# Side-chain edits in a minibinder against a Spirurina KH domain-containing protein

The target was a KH_dom_type_1 domain-containing protein from Spirurina.

Target sequence: MHICRKALQILSEHEKAMKNLGPPLRVGNIDLDDRERNYVGSSKSELRIPISGQLDGGFIEVRAQKQLPADDFITSQVELELNKNNMKIIIYDDGDWI

Starting minibinder sequence: SMEEDIKEIKIIFKIFAGDPEVKKYFKKFLNAESDEEKVKVLEELAKFYREVEGNPVMADIFEELAEELKEEIKNQ

In silico complex, binder last:
Amino acid sequence: MHICRKALQILSEHEKAMKNLGPPLRVGNIDLDDRERNYVGSSKSELRIPISGQLDGGFIEVRAQKQLPADDFITSQVELELNKNNMKIIIYDDGDWI
Amino acid sequence: SMEEDIKEIKIIFKIFAGDPEVKKYFKKFLNAESDEEKVKVLEELAKFYREVEGNPVMADIFEELAEELKEEIKNQ
């Protein structure tokens, strides 16, 4: 869950994303049956985390990777998908994903 | 460091402080008389999420924070 905590910290510092959600926030349960969007692979991992605020809700999509099997995953991209606004906001991108 | 861990814990609490249970535990965390008591507060909140709310994502978050704070105490 370290990836989840890192993504939430990044989100909390993103002014536009936080304004659209409207804190305080709630985190929902991850749909682990959706393995295309929620997986931990040998070098890549993705999580699609349900999130809601007072004004809008949606999903945080967290994409992380590592170079060697013994390395820790490093967050490469965090994207907020908003339901009401039909918006996707890249809130973090190190340029290395895909 | 202890200071960095406590700062992260406060950020996490503030994100979710609209939940009355989170706000209640945040007050307990801030008013704790020792770092060991702070760990206990986090463990109790994690247990609440796992057993009462049935929210394993939130439970895992606070369990991980508790374990990291516990490790920091051990290193002092």
């Amino acid at each position: 869950m370290h990836i989840c905590r890192k993504a939430l910290q990044i989100l909390s510092e993103h002014e536009k994303a936080m304004k659209n959600l409207g804190p305080p926030l709630r985190v929902g349960n991850i749909d682990l049956d959706d393995r295309e969007r929620n997986y931990v692979g040998s070098s890549k991992s993705e999580l699609r985390i349900p999130i809601s605020g007072q004004l809008d809700g949606g999903f945080i999509e967290v994409r992380a990777q590592k170079q060697l099997p013994a390395d820790d995953f490093i967050t490469s991209q965090v994207e907020l998908e908003l339901n009401k606004n039909n918006m996707k906001i890249i809130i973090y991108d190190d340029g290395d994903w895909i | 460091s202890m200071e960095e861990d406590i700062k992260e814990i406060k950020i996490i609490f503030k994100i979710f402080a609209g939940d009355p249970e989170v706000k209640k535990y945040f007050k307990k965390f801030l008013n704790a008389e020792s770092d060991e008591e702070k760990v206990k507060v986090l463990e109790e909140l994690a247990k609440f999420y796992r057993e009462v709310e049935g929210n394993p994502v939130m439970a895992d978050i606070f369990e991980e924070l508790a374990e990291e704070l516990k490790e920091e105490i051990k290193n002092q």

All structures and binding outcomes described here were predicted by computation, and none was measured in an experiment.

## Binder helix 4 and the loops

The first variant changed Leu65 to Gln in binder helix 4, and predicted affinity stayed about the same as for the starting design. The edit replaced a hydrophobic side chain with a polar amide. Neither design could be placed reliably on the target, so there were no contacts to compare, and the starting design remained the current lead.

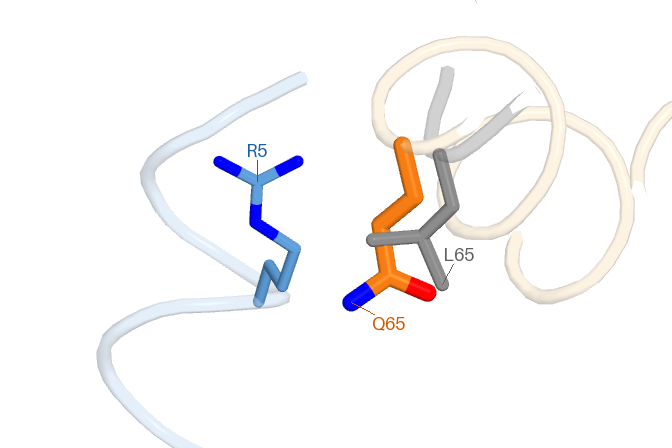
Binder Leu65 to Gln, with the old side chain in gray, the new one in orange and target Arg5 in blue. Only one of the repeated predictions is pictured each time, with dashes for its possible hydrogen bonds; some don't hold up in repeat predictions, and the text doesn't count them.

Gly18 to Ala, in a binder loop, together with Pro56 to Gly in helix 4, made no appreciable difference to the prediction. Alanine generally restricts a backbone more than glycine does, whereas replacing proline with glycine loosens it. The binding mode stayed uncertain, and neither edit was kept.

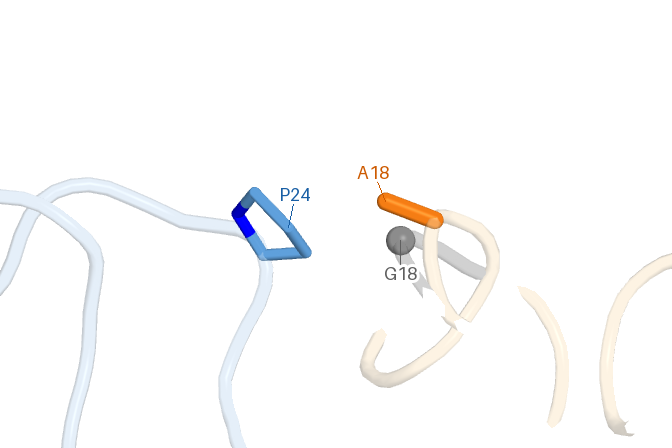
Binder Gly18 to Ala, shown with target Pro24.

Changing binder loop residue Asn55 to Ile gave a predicted binder about equal to the current lead. The exchange of a hydrogen-bonding amide for a branched hydrocarbon produced no well-defined complex and was dropped.

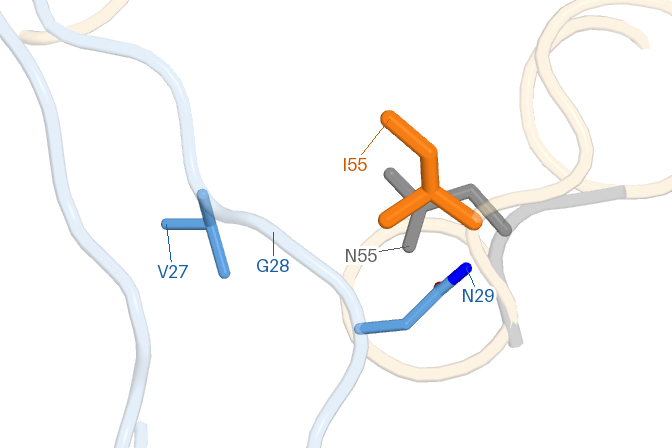
Binder Asn55 to Ile, shown with target Val27, Gly28 and Asn29.

The predicted effect of Glu64 to Gln, in binder helix 4, was neutral. This edit removed a negative charge while nearly preserving the shape of the side chain. The binder's position remained unresolved, and Glu64 was retained.

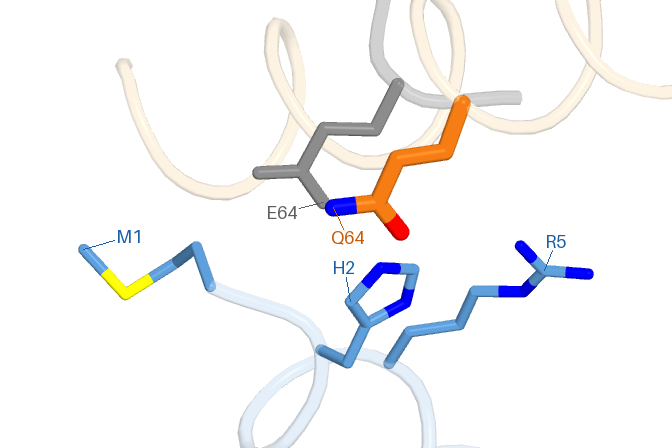
Binder Glu64 to Gln, shown with target Met1, His2 and Arg5.

A turn farther along the same helix, Glu68 to Asp came out about level with the current lead in the prediction. Aspartate kept the charge on a side chain shorter by one methylene group. There was still no dependable interface in which to interpret the edit, and it was not adopted.

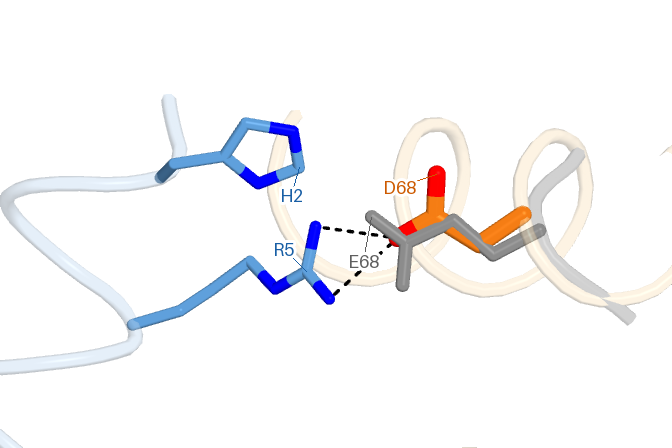
Binder Glu68 to Asp, shown with target His2 and Arg5.

## Binder position 8 in helix 1, with accompanying edits

A variant combining Glu8 to Gln in binder helix 1 with Asn55 to Phe in a loop was a poorer predicted binder than the current lead. It lost a negative charge at one site and gained an aromatic ring at the other. Neither edit was tested alone, and no reliable contacts were available to explain the decline. Both were discarded.

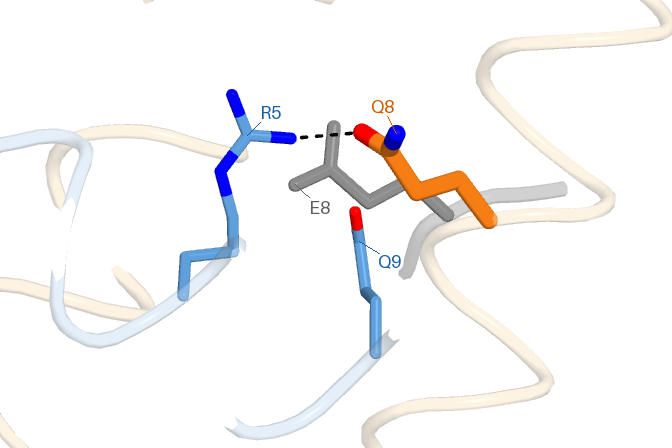
Binder Glu8 to Gln, shown with target Arg5 and Gln9.

When binder Glu8 to Asp was paired with the loop edit Gly54 to Ala, predicted affinity was essentially unchanged. Position 8 stayed acidic, and the loop gained only a methyl group. The arrangement of the two proteins remained uncertain, and the pair was not carried forward.

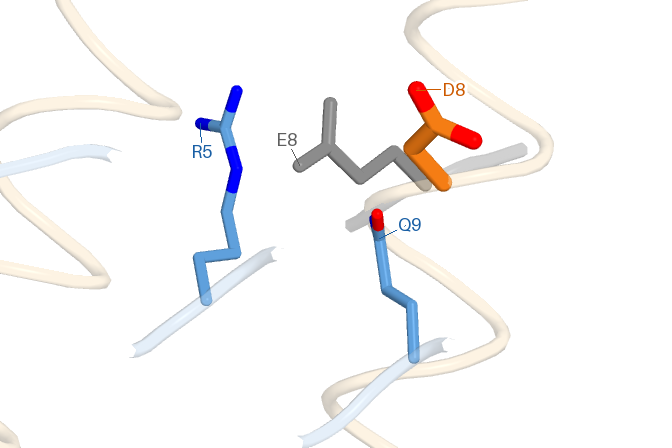
Binder Glu8 to Asp, shown with target Arg5 and Gln9.

The binder edits Glu8 to Tyr and Glu68 to His together had a negative predicted effect, leaving the starting design as the current lead. Both replaced an acid with a largely uncharged ring, again without a trustworthy binding mode. The variants that removed the charge at position 8 both fell behind, while the one that preserved it did not. This suggested a preference for an acid there, although the accompanying edits could equally have been responsible.

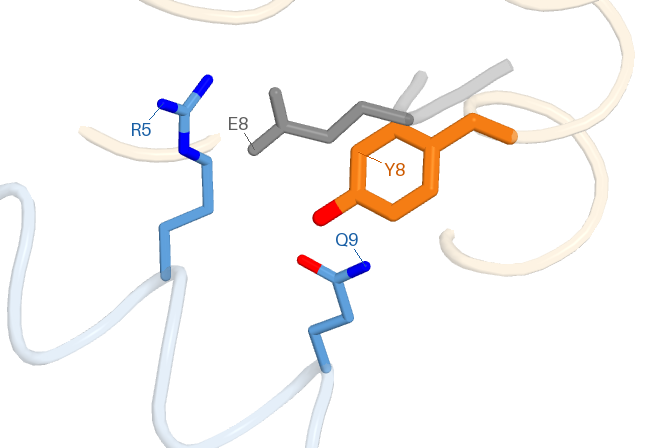
Binder Glu8 to Tyr, shown with target Arg5 and Gln9.

## The end of binder helix 1 and the region around target Leu25

Ile15 to Asn, in binder helix 1, gave a far better predicted binder. Whereas the Ile15 design had no reliable placement, this variant formed a defined complex. Asn15 lay against target Met18, and its backbone formed a hydrogen bond with the backbone of target Leu25.

The gain belonged to this single edit, but the hydrogen bond did not involve the new amide side chain. One possible explanation was that asparagine, which lacks the bulky branch next to the backbone found in isoleucine, let the end of the helix settle against the target loop. The Asn15 variant became the current lead.

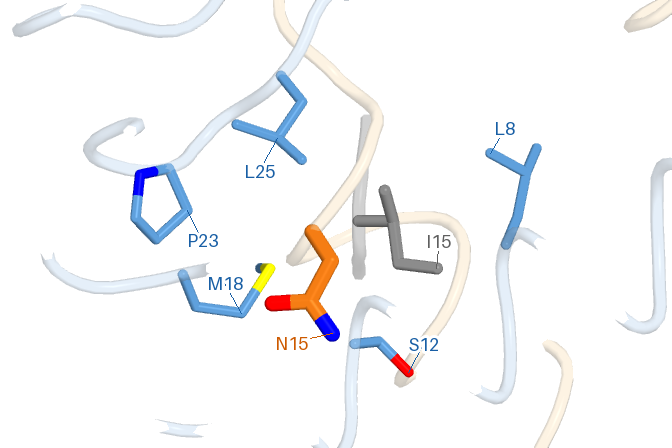
Binder Ile15 to Asn, shown with target Leu8, Ser12, Met18, Pro23 and Leu25.

At the next binder position, Phe16 to Asn lowered predicted affinity. The phenyl ring had rested on a mostly hydrophobic patch formed by target Leu8, Ser12, Leu25, Val27 and Ile51, whereas asparagine only grazed Leu25 and Val27. A small polar side chain probably could not cover this surface as the ring had.

Contacts also shifted elsewhere. Binder Asn15 lost its packing with target Met18, binder Asp19 its salt bridge with target Arg26, and binder Gly54 its backbone hydrogen bond to target Asn29. That target residue instead formed hydrogen bonds with binder Asn55 and the backbone of binder Glu53, while binder Val57 reached target Ile49. These new contacts evidently did not compensate, and Phe16 was retained.

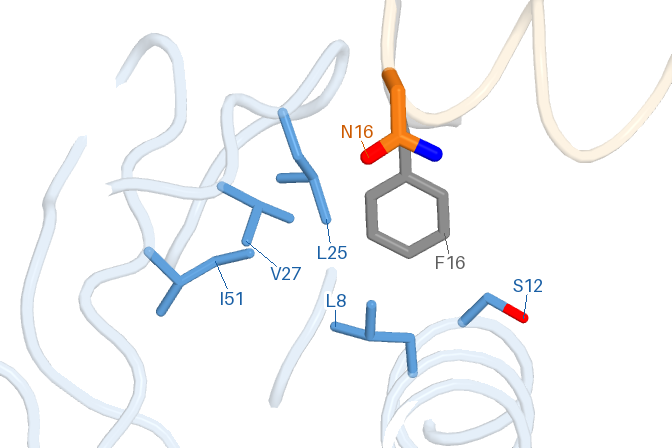
Binder Phe16 to Asn, shown with target Leu8, Ser12, Leu25, Val27 and Ile51.

The variant carrying Ala17 to Leu, in the binder loop after helix 1, came out behind in the prediction. Both side chains made only marginal contact with target Pro24 and Leu25, so the larger one added no real packing. The contacts did not explain the loss, and Ala17 stayed.

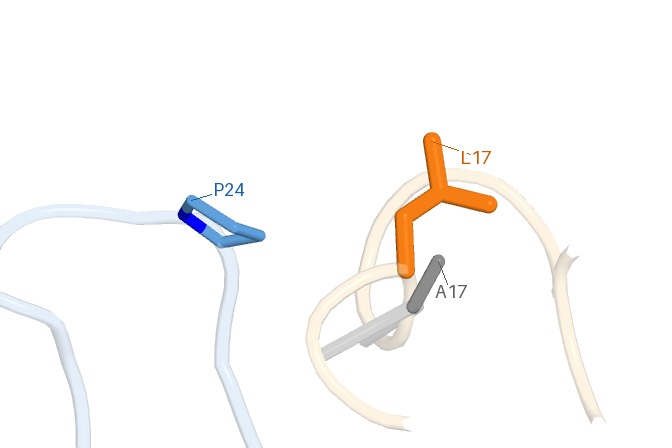
Binder Ala17 to Leu, shown with target Pro24.

Binder Phe16 to Asp, combined with Gly54 to Met, was predicted to destabilize the complex greatly. In the current lead, Phe16 covered the hydrophobic patch and the Gly54 backbone was hydrogen-bonded to target Asn29; after the edits, the binder could no longer be placed with confidence. Burying a carboxylate among nonpolar residues is generally costly, which fitted the earlier loss with Asn16. Replacing a flexible loop glycine might also have contributed, so the size of the decline could not be assigned to either edit. Both were rejected.

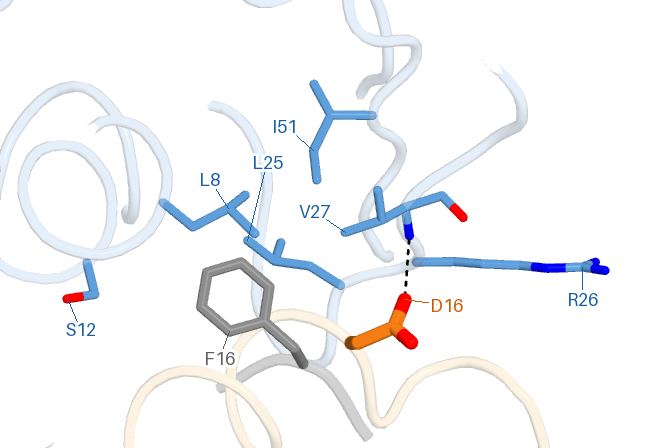
Binder Phe16 to Asp, shown with target Leu8, Ser12, Leu25, Arg26, Val27 and Ile51.

## Binder helix 4 and the surface around target Arg5 and Val27

Val57 to Trp, in binder helix 4, left predicted affinity about where it was. Valine had contacted target Cys4 and Ile30. Tryptophan kept those partners and extended to target Leu32, and binder Asn55 gained a hydrogen bond to the backbone of target Gly28. The site appeared to have room for a much larger hydrophobic residue, but the additional contact brought no predicted benefit, and Val57 was kept.

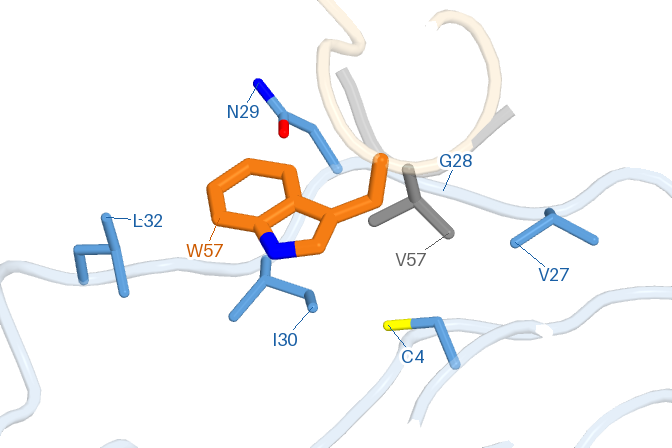
Binder Val57 to Trp, shown with target Cys4, Val27, Gly28, Asn29, Ile30 and Leu32.

With the neighboring binder edit, Met58 to Glu, predicted affinity was far lower. Methionine had sat against target Val27. Glutamate still did so and added a hydrogen bond to that residue's backbone, but binder Val57 lost contact with target Cys4. The cost of stripping water from a charged group beside a nonpolar side chain probably outweighed the new hydrogen bond. The current lead kept Met58.

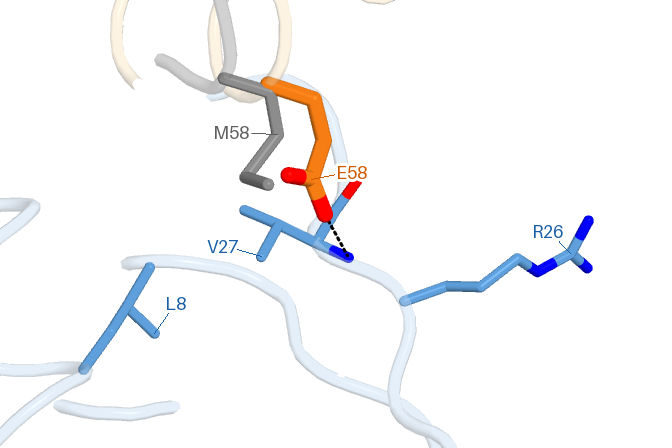
Binder Met58 to Glu, shown with target Leu8, Arg26 and Val27.

Binder Glu68 to Asp was tried again, now in the presence of Asn15, and it came out ahead in the prediction. Both acids formed a salt bridge with target Arg5. With aspartate, binder Ile61 gained packing against target Leu8, while the backbone hydrogen bond between binder Gly18 and target Leu25 disappeared, as did the salt bridge between binder Asp19 and target Arg26.

The shorter side chain may have seated helix 4 differently against the target helix, although the mixed gains and losses did not establish a cause. The same edit had been neutral in the starting design, perhaps because the reach of an acid mattered only once a defined interface existed. The variant with Asn15 and Asp68 became the current lead.

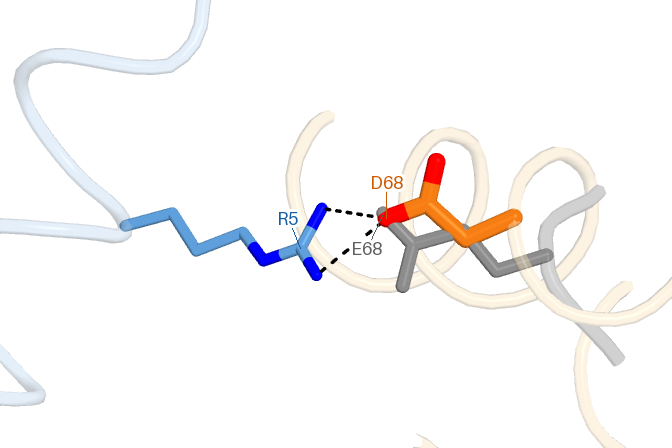
Binder Glu68 to Asp, shown with target Arg5.

Asn55 to Gln in the binder loop and Ile61 to Val in helix 4 were together predicted to stabilize the complex. Asn55 had formed a hydrogen bond with the backbone of target Val27, whereas the longer Gln55 only brushed target Arg26, Val27 and Asn29. Ile61 had lain against target Arg5 and Leu8, and the smaller Val61 kept only Arg5. Nearby, binder Pro56 came to rest against target Asn29.

Both edited residues thus gave up contacts, so their own interactions did not account for the improvement. A better overall fit of the loop and helix was plausible, but neither edit could be credited separately. Both were carried forward.

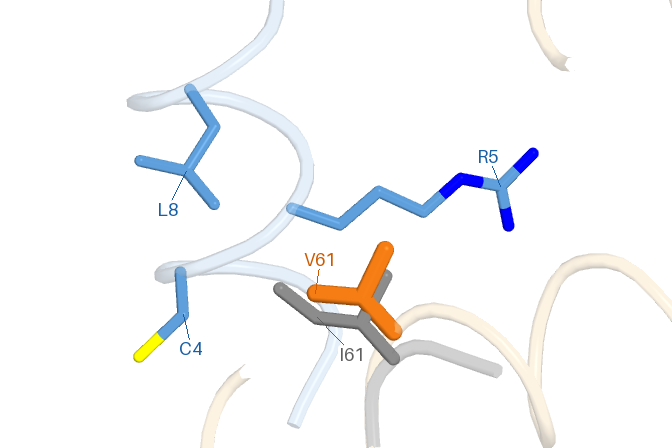
Binder Ile61 to Val, shown with target Cys4, Arg5 and Leu8.

## The interface as a whole

The best design overall carried Ile15 to Asn, Asn55 to Gln, Ile61 to Val and Glu68 to Asp. It was a far better predicted binder than the starting design, and its interface was modelled with confidence.

Final minibinder sequence: SMEEDIKEIKIIFKNFAGDPEVKKYFKKFLNAESDEEKVKVLEELAKFYREVEGQPVMADVFEELAEDLKEEIKNQ

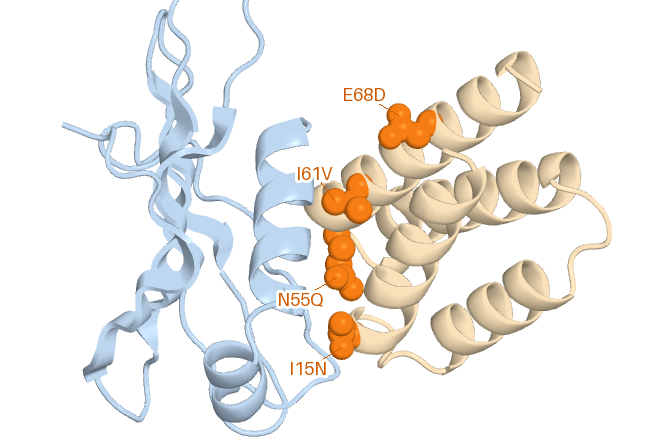
The whole final complex, with the target in pale blue, the binder in pale orange and the side chains that differ from the starting design as orange spheres.

The predictions favored a binder that covered the target's hydrophobic surface with nonpolar side chains. In the final complex, binder Phe16 lay on target Leu8, Leu25 and Val27, binder Met58 on target Val27, and binder Val57 on target Cys4, Val27 and Ile30. Beside this core, asparagine was strongly favored over isoleucine at binder position 15, where it met target Met18 and made a backbone hydrogen bond with target Leu25.

The favored design also offered acids to the target's arginines. Binder Glu8 and Asp68 formed salt bridges with target Arg5, against which binder Val61 and Leu65 packed, and binder Glu53 paired with target Arg26. Binder Glu64 contacted and hydrogen-bonded to target His2, and binder Pro56 met target Asn29. Several of these roles rested on the modelled structure alone. Aspartate was preferred to glutamate at binder position 68 once Asn15 was present, and Gln55 and Val61 were supported only as a pair.

The predictions argued against a small polar or charged residue in place of binder Phe16, an acid at position 58, leucine at position 17 and, less certainly, loss of the acid at position 8. Extra bulk at position 57 was tolerated without gain. Overall, they favored keeping the core nonpolar and the acids near the arginines over simply adding contacts or hydrogen bonds.